The target was the HEAT repeat domain-containing protein from Scytonema sp. UIC 10036.

Target sequence: MRAEVVQELARSFKDDPDTLTILKANTNADDWKVRVVALRELARGFKDDPDTFTILKDYAKCNDSNIQKVALRELARGFKNDPDILNILKACASSDDSKVQKAALRELARGFKIDIQKDKELLKEIRQL

Starting nanobody, numbered sequentially along the chain: QVQLVESGGGSVQAGGSLRLSCAASGNTSSILAMGWFRQGPGKEREGVASIGVYAGSTYYTDSVKGRFTISQDNAKNTIYLQMNSLKPEDTAMYFCAGARRGRPFLTNPDEVDYWGRGTQVTVSS

Structure prediction before any mutation:
């Protein structure tokens, strides 16, 4: 299924129960562009489904920087109040993959300033972005 | 190097239950998803259930939804498949599977990095 079709399905057919099932399946599509779109639309349109949060957390640890960055962004912005998010972002800020590291640091700086204000090492890394 | 060892297979009458276990050993920190595949007589190997190791996101093939439950014990590097309301159609060799990347849903056997040897499940009518 093409990425633009997945996006249109998610936005135009949100109330159809098959839409959630199709989005979940397409988070595992062979085409990484389809995976990204499916994960983003799942995160934004289906926050209340308990599987959405769980899927995003597993993708944040999936060792694929294209998908990890999307998961980190959507977790940080849509699920900020869950205590797991700070811990996930801090762990990813120490990633060997510089794309993942930068994405995590950016989200920490954007939305977690109070939570990290006394962490001198993390603030130093953010300043060097 | 990762080894996956299944146990819990056997014979049962239709309507019965079995619980499969798969213990992972070796460099298991590299495993991001685990799951179960099965291969019945004259059929291709198909995904049954999978679990994302970090957060526990789950997937089930439609034919087992509501009957099978995948779970994990992270302290033991072990996953389980509780199989209830078994049908003759569930008869197959069941294989534990592990993947080092990138998707919590193991549905394609080509994406599997580690296979167990399999355990036979036979459901008689």
């Amino acid at each position: 299924m093409r990425a633009e079709v997945v996006q249109e399905l998610a936005r135009s057919f949100k109330d159809d129960p098959d839409t959630l099932t199709i989005l979940k399946a397409n988070t595992n599509a062979d085409d990484w562009k389809v995976r990204v779109v499916a994960l983003r639309e799942l995160a934004r349109g289906f926050k209340d489904d308990p599987d959405t949060f769980t899927i995003l957390k597993d993708y944040a640890k999936c060792n694929d920087s294209n998908i990890q960055k999307v998961a980190l962004r959507e977790l940080a912005r849509g699920f900020k109040n869950d205590p797991d998010i700070l811990n996930i972002l801090k762990a990813c800020a120490s990633s060997d993959d510089s794309k993942v590291q930068k994405a995590a640091l950016r989200e920490l700086a954007r939305g977690f300033k109070i939570d990290i204000q006394k962490d001198k090492e993390l603030l130093k890394e953010i300043r060097q972005l | 190097q990762v080894q996956l060892v299944e146990s819990g297979g056997g014979s049962v009458q239709a309507g019965g239950s079995l619980r499969l276990s798969c213990a992972a050993s070796g460099n298991t920190s590299s495993i991001l998803a685990m799951g179960w595949f099965r291969q019945g007589p004259g059929k291709e190997r198909e995904g049954v259930a999978s679990i994302g190791v970090y957060a526990g996101s789950t997937y089930y093939t439609d034919s087992v939804k509501g009957r099978f439950t995948i779970s994990q014990d992270n302290a033991k590097n072990t996953i389980y498949l509780q199989m209830n309301s078994l049908k003759p159609e569930d008869t197959a060799m069941y294989f534990c599977a592990g993947a080092r990347r990138g998707r919590p849903f193991l549905t394609n056997p080509d994406e599997v990095d580690y296979w167990g040897r399999g355990t036979q499940v036979t459901v008689s009518s």

All structures and outcomes were computed predictions, and none was measured in a laboratory.

## Step 1: positions 103 and 104

Changing the binder from R to G at position 103 and P to F at position 104 was predicted to impair binding severely. In CDR3, R103 had formed a salt bridge with target D30 and hydrogen bonds to the backbone of target N28 and A29, while P104 rested against target D58 and Y59. The variant could not be placed reliably, and neither edit could be blamed alone.

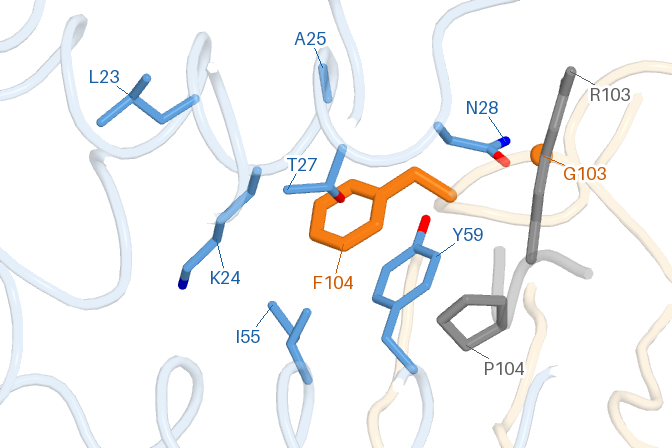
R to G at 103 and P to F at 104, overlaid on the earlier pose near target N28, I55 and Y59, with old side chains gray, new ones orange and target residues blue. Each close-up shows one of several predicted models, with close polar atoms joined by dashes; some don't hold up in repeat predictions, and the text doesn't count them.

## Step 2: position 107

With T to H at position 107, the design ranked far below the incumbent, still the starting nanobody. The threonine had hydrogen-bonded to target N28. The bulkier ring may not have preserved that geometry, although no dependable structure showed this.

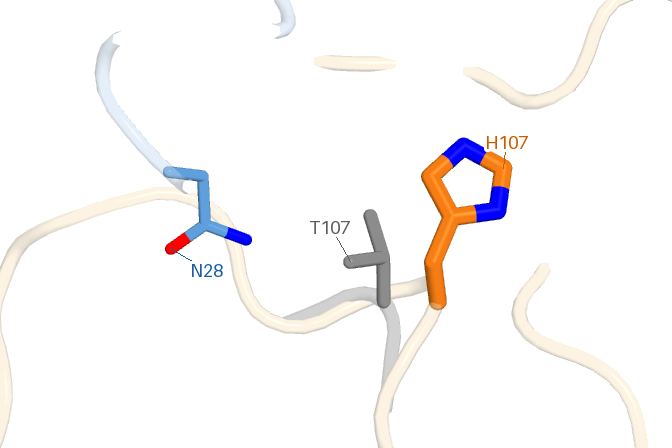
T to H at 107, overlaid on the earlier pose beside target N28.

## Step 3: positions 56 and 57

Predicted binding was much weaker after G to I at position 56 and S to G at position 57. Both CDR2 backbones had hydrogen-bonded to target D58, as had the serine hydroxyl, and the serine also lay against target T54 and I55. Added bulk, the missing hydroxyl or both could have disturbed this cradle around the carboxylate.

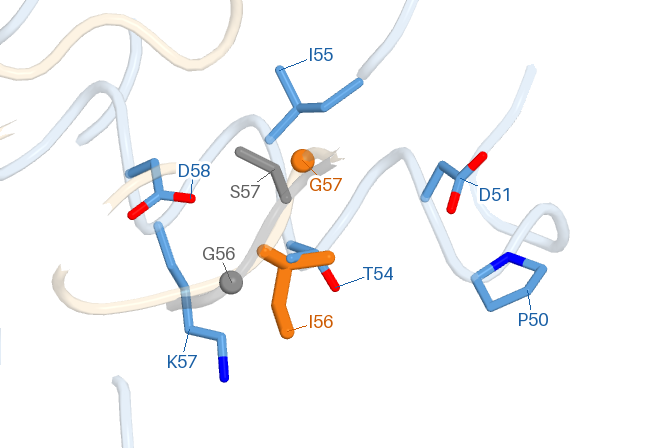
G to I at 56 and S to G at 57, overlaid on the earlier pose near target T54, I55 and D58.

## Step 4: position 104

On its own, P to T at position 104 ranked far worse. Threonine put a hydroxyl where the proline ring had met target D58 and Y59, suggesting that this site preferred a nonpolar side chain.

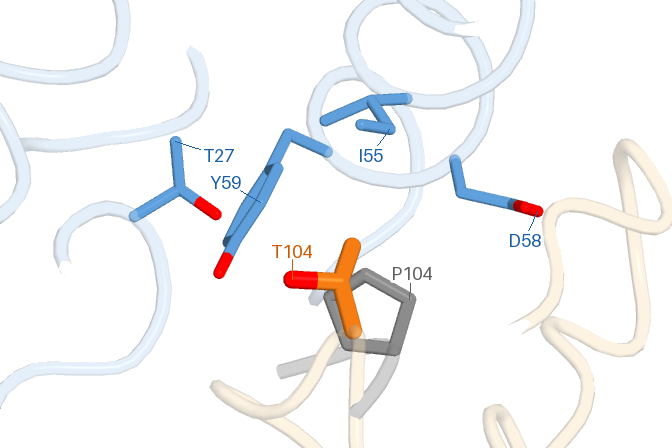
P to T at 104, overlaid on the earlier pose near target I55, D58 and Y59.

## Step 5: position 52

The edit G to K at position 52 sharply reduced predicted binding. This CDR2 glycine had only grazed target D58. Lysine could in principle complement that negative charge, but there was probably no room for it.

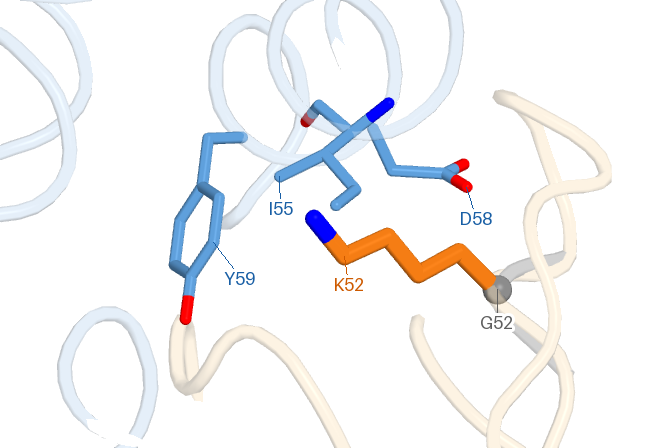
G to K at 52, overlaid on the earlier pose near target D58.

## Step 6: position 105

F to M at position 105 was predicted to improve binding, and the variant became the incumbent. Methionine kept phenylalanine's packing against target N28 and I55, although the backbone hydrogen bond to N28 was absent from this model. A flexible chain may have fitted more easily than a rigid ring, but the contacts did not explain the gain.

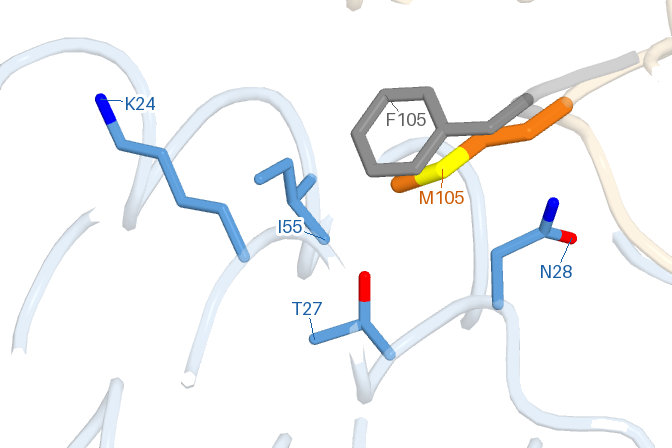
F to M at 105, with target K24, T27, N28 and I55.

## Step 7: positions 32 and 104

Together, L to N at position 32 and P to I at position 104 ranked higher, and both were carried forward. In CDR1, asparagine retained leucine's contact with target C62 and added hydrogen bonds to that residue's backbone and to target N63. Isoleucine kept proline's contacts with target D58 and Y59 while also reaching I55.

Nearby, binder G102 gained a backbone hydrogen bond with target C62, whereas binder R100 lost its bond to target N63, and binder R103 lost its packing with target N28 and its bond to A29. Better polar pairing and broader nonpolar contact plausibly outweighed these losses, though the two edits' shares could not be separated.

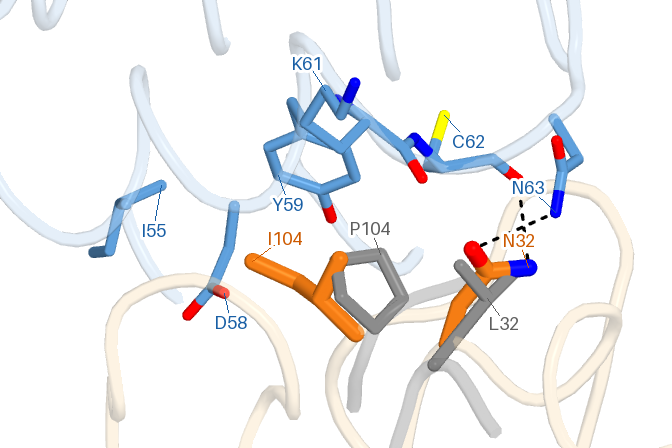
L to N at 32 and P to I at 104, with target I55, D58, Y59, C62 and N63.

## Step 8: positions 104 and 105

Combining I to S at position 104 with M to T at position 105 ranked far lower than the new incumbent. Isoleucine had covered target I55, D58 and Y59, while methionine lay against target N28, its backbone hydrogen bond by then restored. The shorter, polar replacements probably left this surface poorly filled.

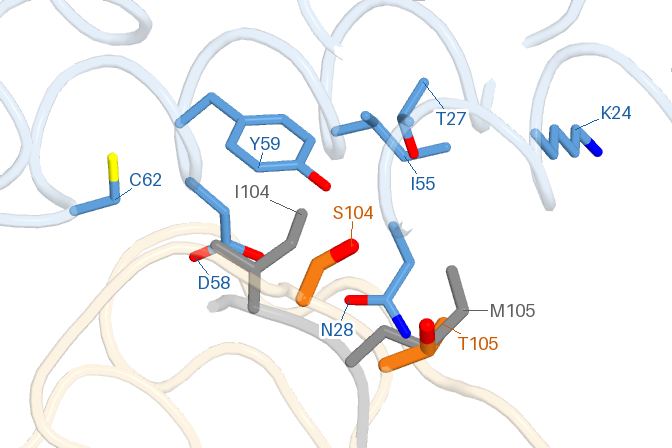
I to S at 104 and M to T at 105, overlaid on the earlier pose near target N28, I55 and Y59.

## Step 9: positions 54 and 111

Y to E at position 54, with E to D at position 111, made predicted binding far weaker. The tyrosine had leaned on target K57, K61 and I88, with its backbone bonded to D58, and binder E111 had hydrogen-bonded to target N28. Despite the nearby lysines, glutamate may have been a poor substitute for the ring, or the shorter aspartate may have failed to reach N28.

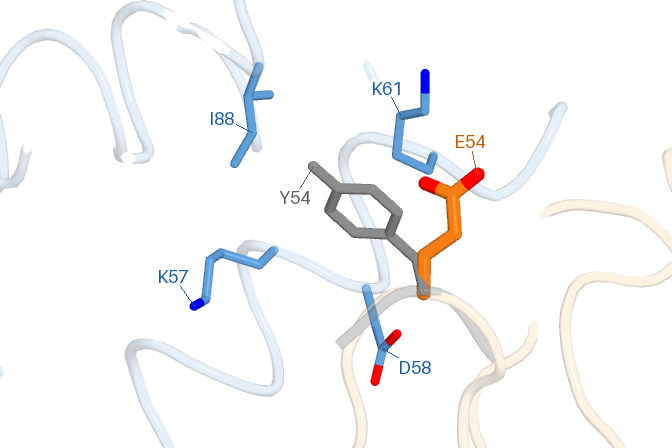
Y to E at 54, overlaid on the earlier pose near target K57, D58, K61 and I88.

## Step 10: positions 55 and 101

The pair A to H at position 55 and R to N at position 101 ranked much worse. Alanine had sat against target K57 and D58, bonding to the latter through its backbone, and arginine had touched target D64. Crowding in CDR2 and loss of a positive charge beside D64 were both possible causes.

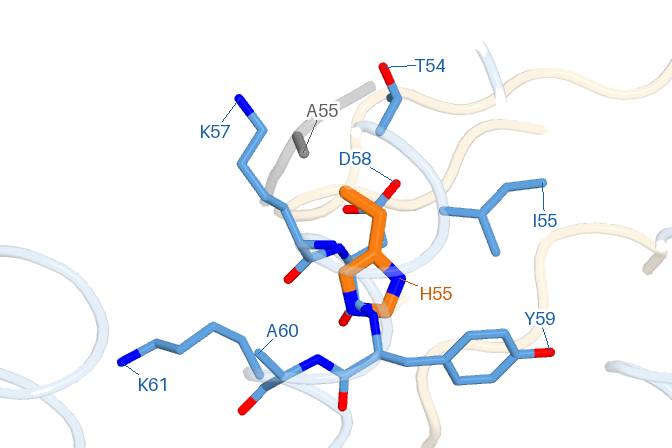
A to H at 55, overlaid on the earlier pose near target K57 and D58.

## Step 11: position 104

After I to G at position 104, predicted binding was greatly reduced. Glycine removed the side chain that had spanned target I55, D58 and Y59 and probably loosened the loop, further evidence that this position needed nonpolar bulk.

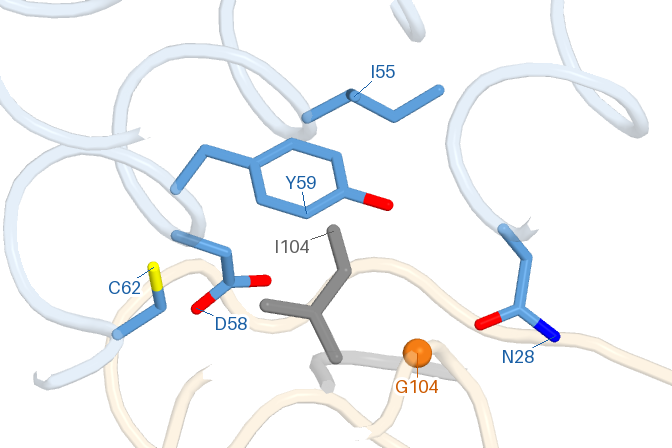
I to G at 104, overlaid on the earlier pose near target I55, D58 and Y59.

## Step 12: position 102

The variant with G to Q at position 102 ranked lower. Glutamine contacted target N63 and D64 but gave up glycine's backbone pairing with target C62. Hydrogen bonds from binder N32 to target C62 and N63, and from binder R103 to target N28, were also lost, suggesting that the new side chain had shifted its neighbours.

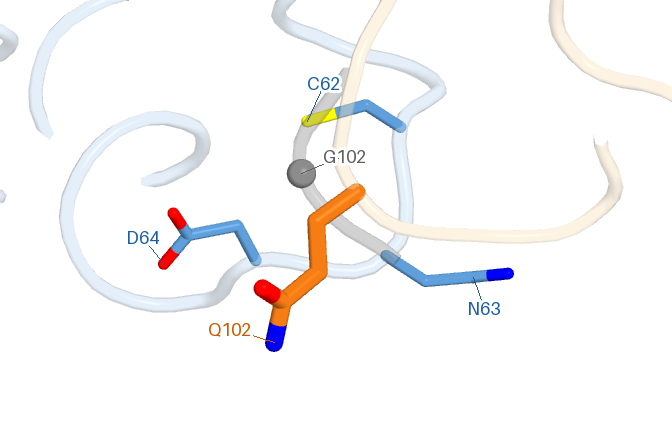
G to Q at 102, with target C62, N63 and D64.

## Step 13: positions 101 and 105

R to Y at position 101 and M to Y at position 105 were jointly predicted to impair binding substantially. Binder residue 101 moved from target D64 to N63, while Y105 kept methionine's contacts with target N28. In CDR2, A55 gained contact with target T54, and S57 traded its packing there for hydrogen bonds to the backbone of target T54 and I55. These rearrangements did not account for so large a drop.

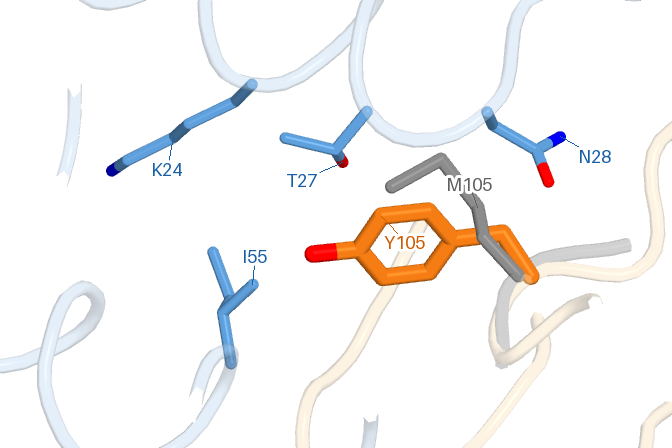
M to Y at 105, with target K24, T27, N28 and I55.

## Step 14: position 56

G to K at position 56 ranked far worse and yielded no trustworthy model of the complex. The glycine backbone had bonded to target D58, and a complementary charge apparently could not make up for disturbing that arrangement.

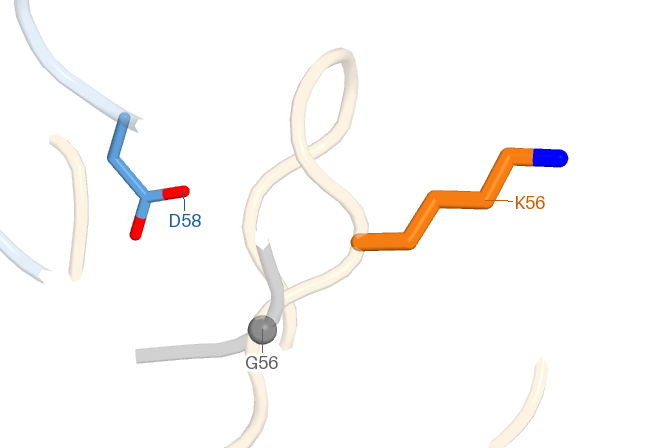
G to K at 56, with target D58.

## Step 15: position 52

With G to S at position 52, predicted binding was much weaker. Even a small side chain capable of hydrogen bonding seemed unwelcome where glycine had skirted target D58.

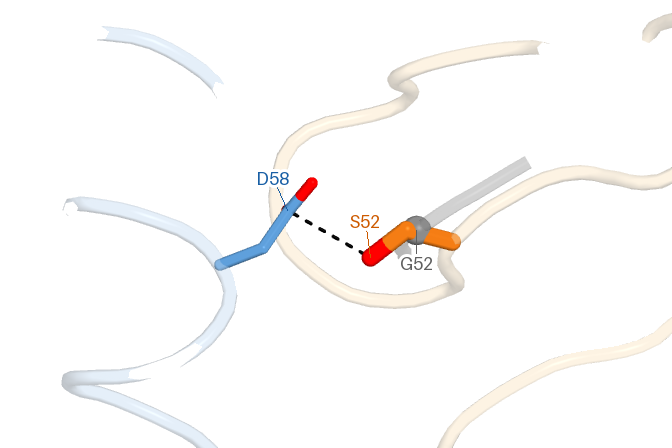
G to S at 52, with target D58.

## Step 16: position 52

The edit G to T at position 52 ranked far lower. Lysine, serine and threonine had all fared badly at the edge of target D58, pointing to limited space or a backbone shape that depended on glycine.

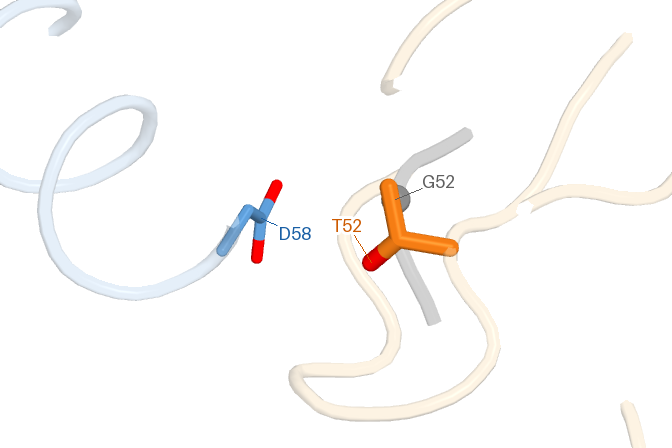
G to T at 52, with target D58.

## Step 17: position 56

G to A at position 56 strongly reduced predicted binding. Since only a methyl group was added, the backbone bond to target D58 probably relied on a turn best made by glycine, consistent with the isoleucine and lysine variants.

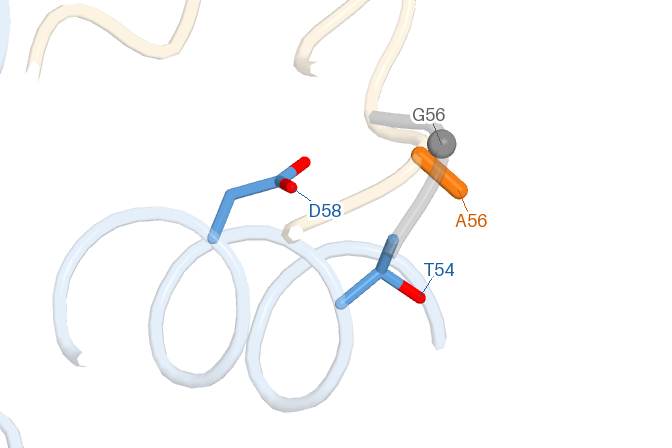
G to A at 56, overlaid on the earlier pose near target T54 and D58.

## Step 18: positions 102 and 103

The design with G to N at position 102 and R to L at position 103 ranked much worse. Asparagine touched and hydrogen-bonded to target D64 in place of the backbone pairing with C62, and binder N32 lost its bond to target N63. Leucine merely brushed target N28, forfeiting arginine's hydrogen bonds there and its salt bridge with D30. Removing the like charge near target R35 apparently did not compensate.

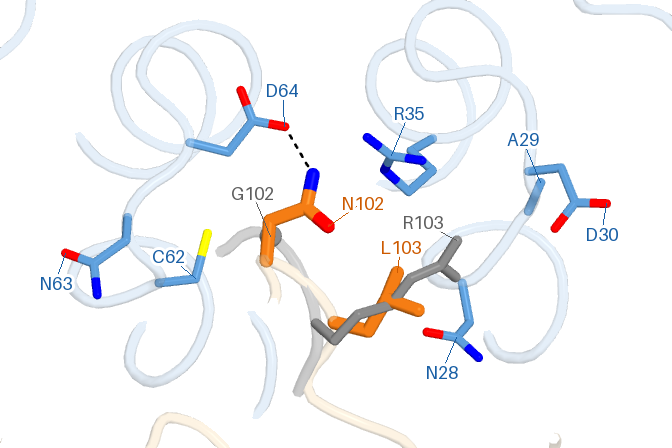
G to N at 102 and R to L at 103, with target N28, D30, R35, C62 and D64.

## What the predictions favored

The best design was the incumbent from step 7, carrying L to N at position 32, P to I at position 104 and F to M at position 105. It ranked far higher than the starting nanobody, and its interface was predicted with confidence.

Final sequence: QVQLVESGGGSVQAGGSLRLSCAASGNTSSINAMGWFRQGPGKEREGVASIGVYAGSTYYTDSVKGRFTISQDNAKNTIYLQMNSLKPEDTAMYFCAGARRGRIMLTNPDEVDYWGRGTQVTVSS

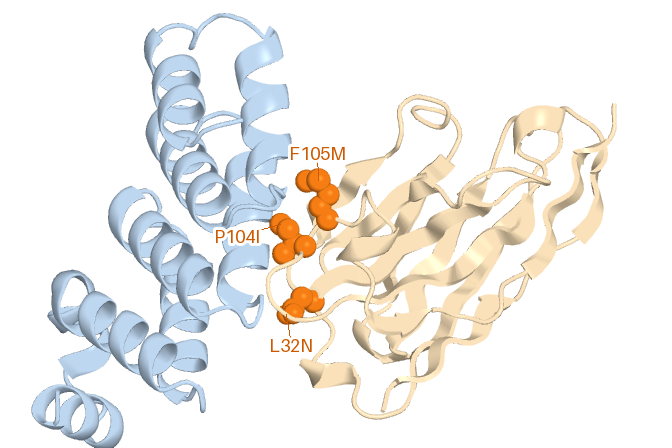
The final complex, with the target pale blue, the binder pale orange and side chains that differ from the start as orange spheres.

The predictions favored a compact CDR2 that surrounded target D58 with hydrogen bonds from the backbone of binder residues 54 to 57 and the S57 hydroxyl. Glycine at binder positions 52 and 56 outranked every replacement tried. Aromatic Y54, small A55 and S57 also appeared worth keeping, though each was changed only alongside another edit.

In CDR3, the preferred pattern was glycine at 102 for backbone pairing with target C62, arginine at 103 facing target N28 and D30, nonpolar isoleucine at 104 over target I55, D58 and Y59, and methionine at 105 against target N28. Threonine outranked histidine at 107, and the best design used asparagine at CDR1 position 32 to bond with target C62 and N63. The predictions argued against adding side chains to the interface glycines, even ones offering a complementary charge or a new hydrogen bond, and against small or polar residues at binder position 104.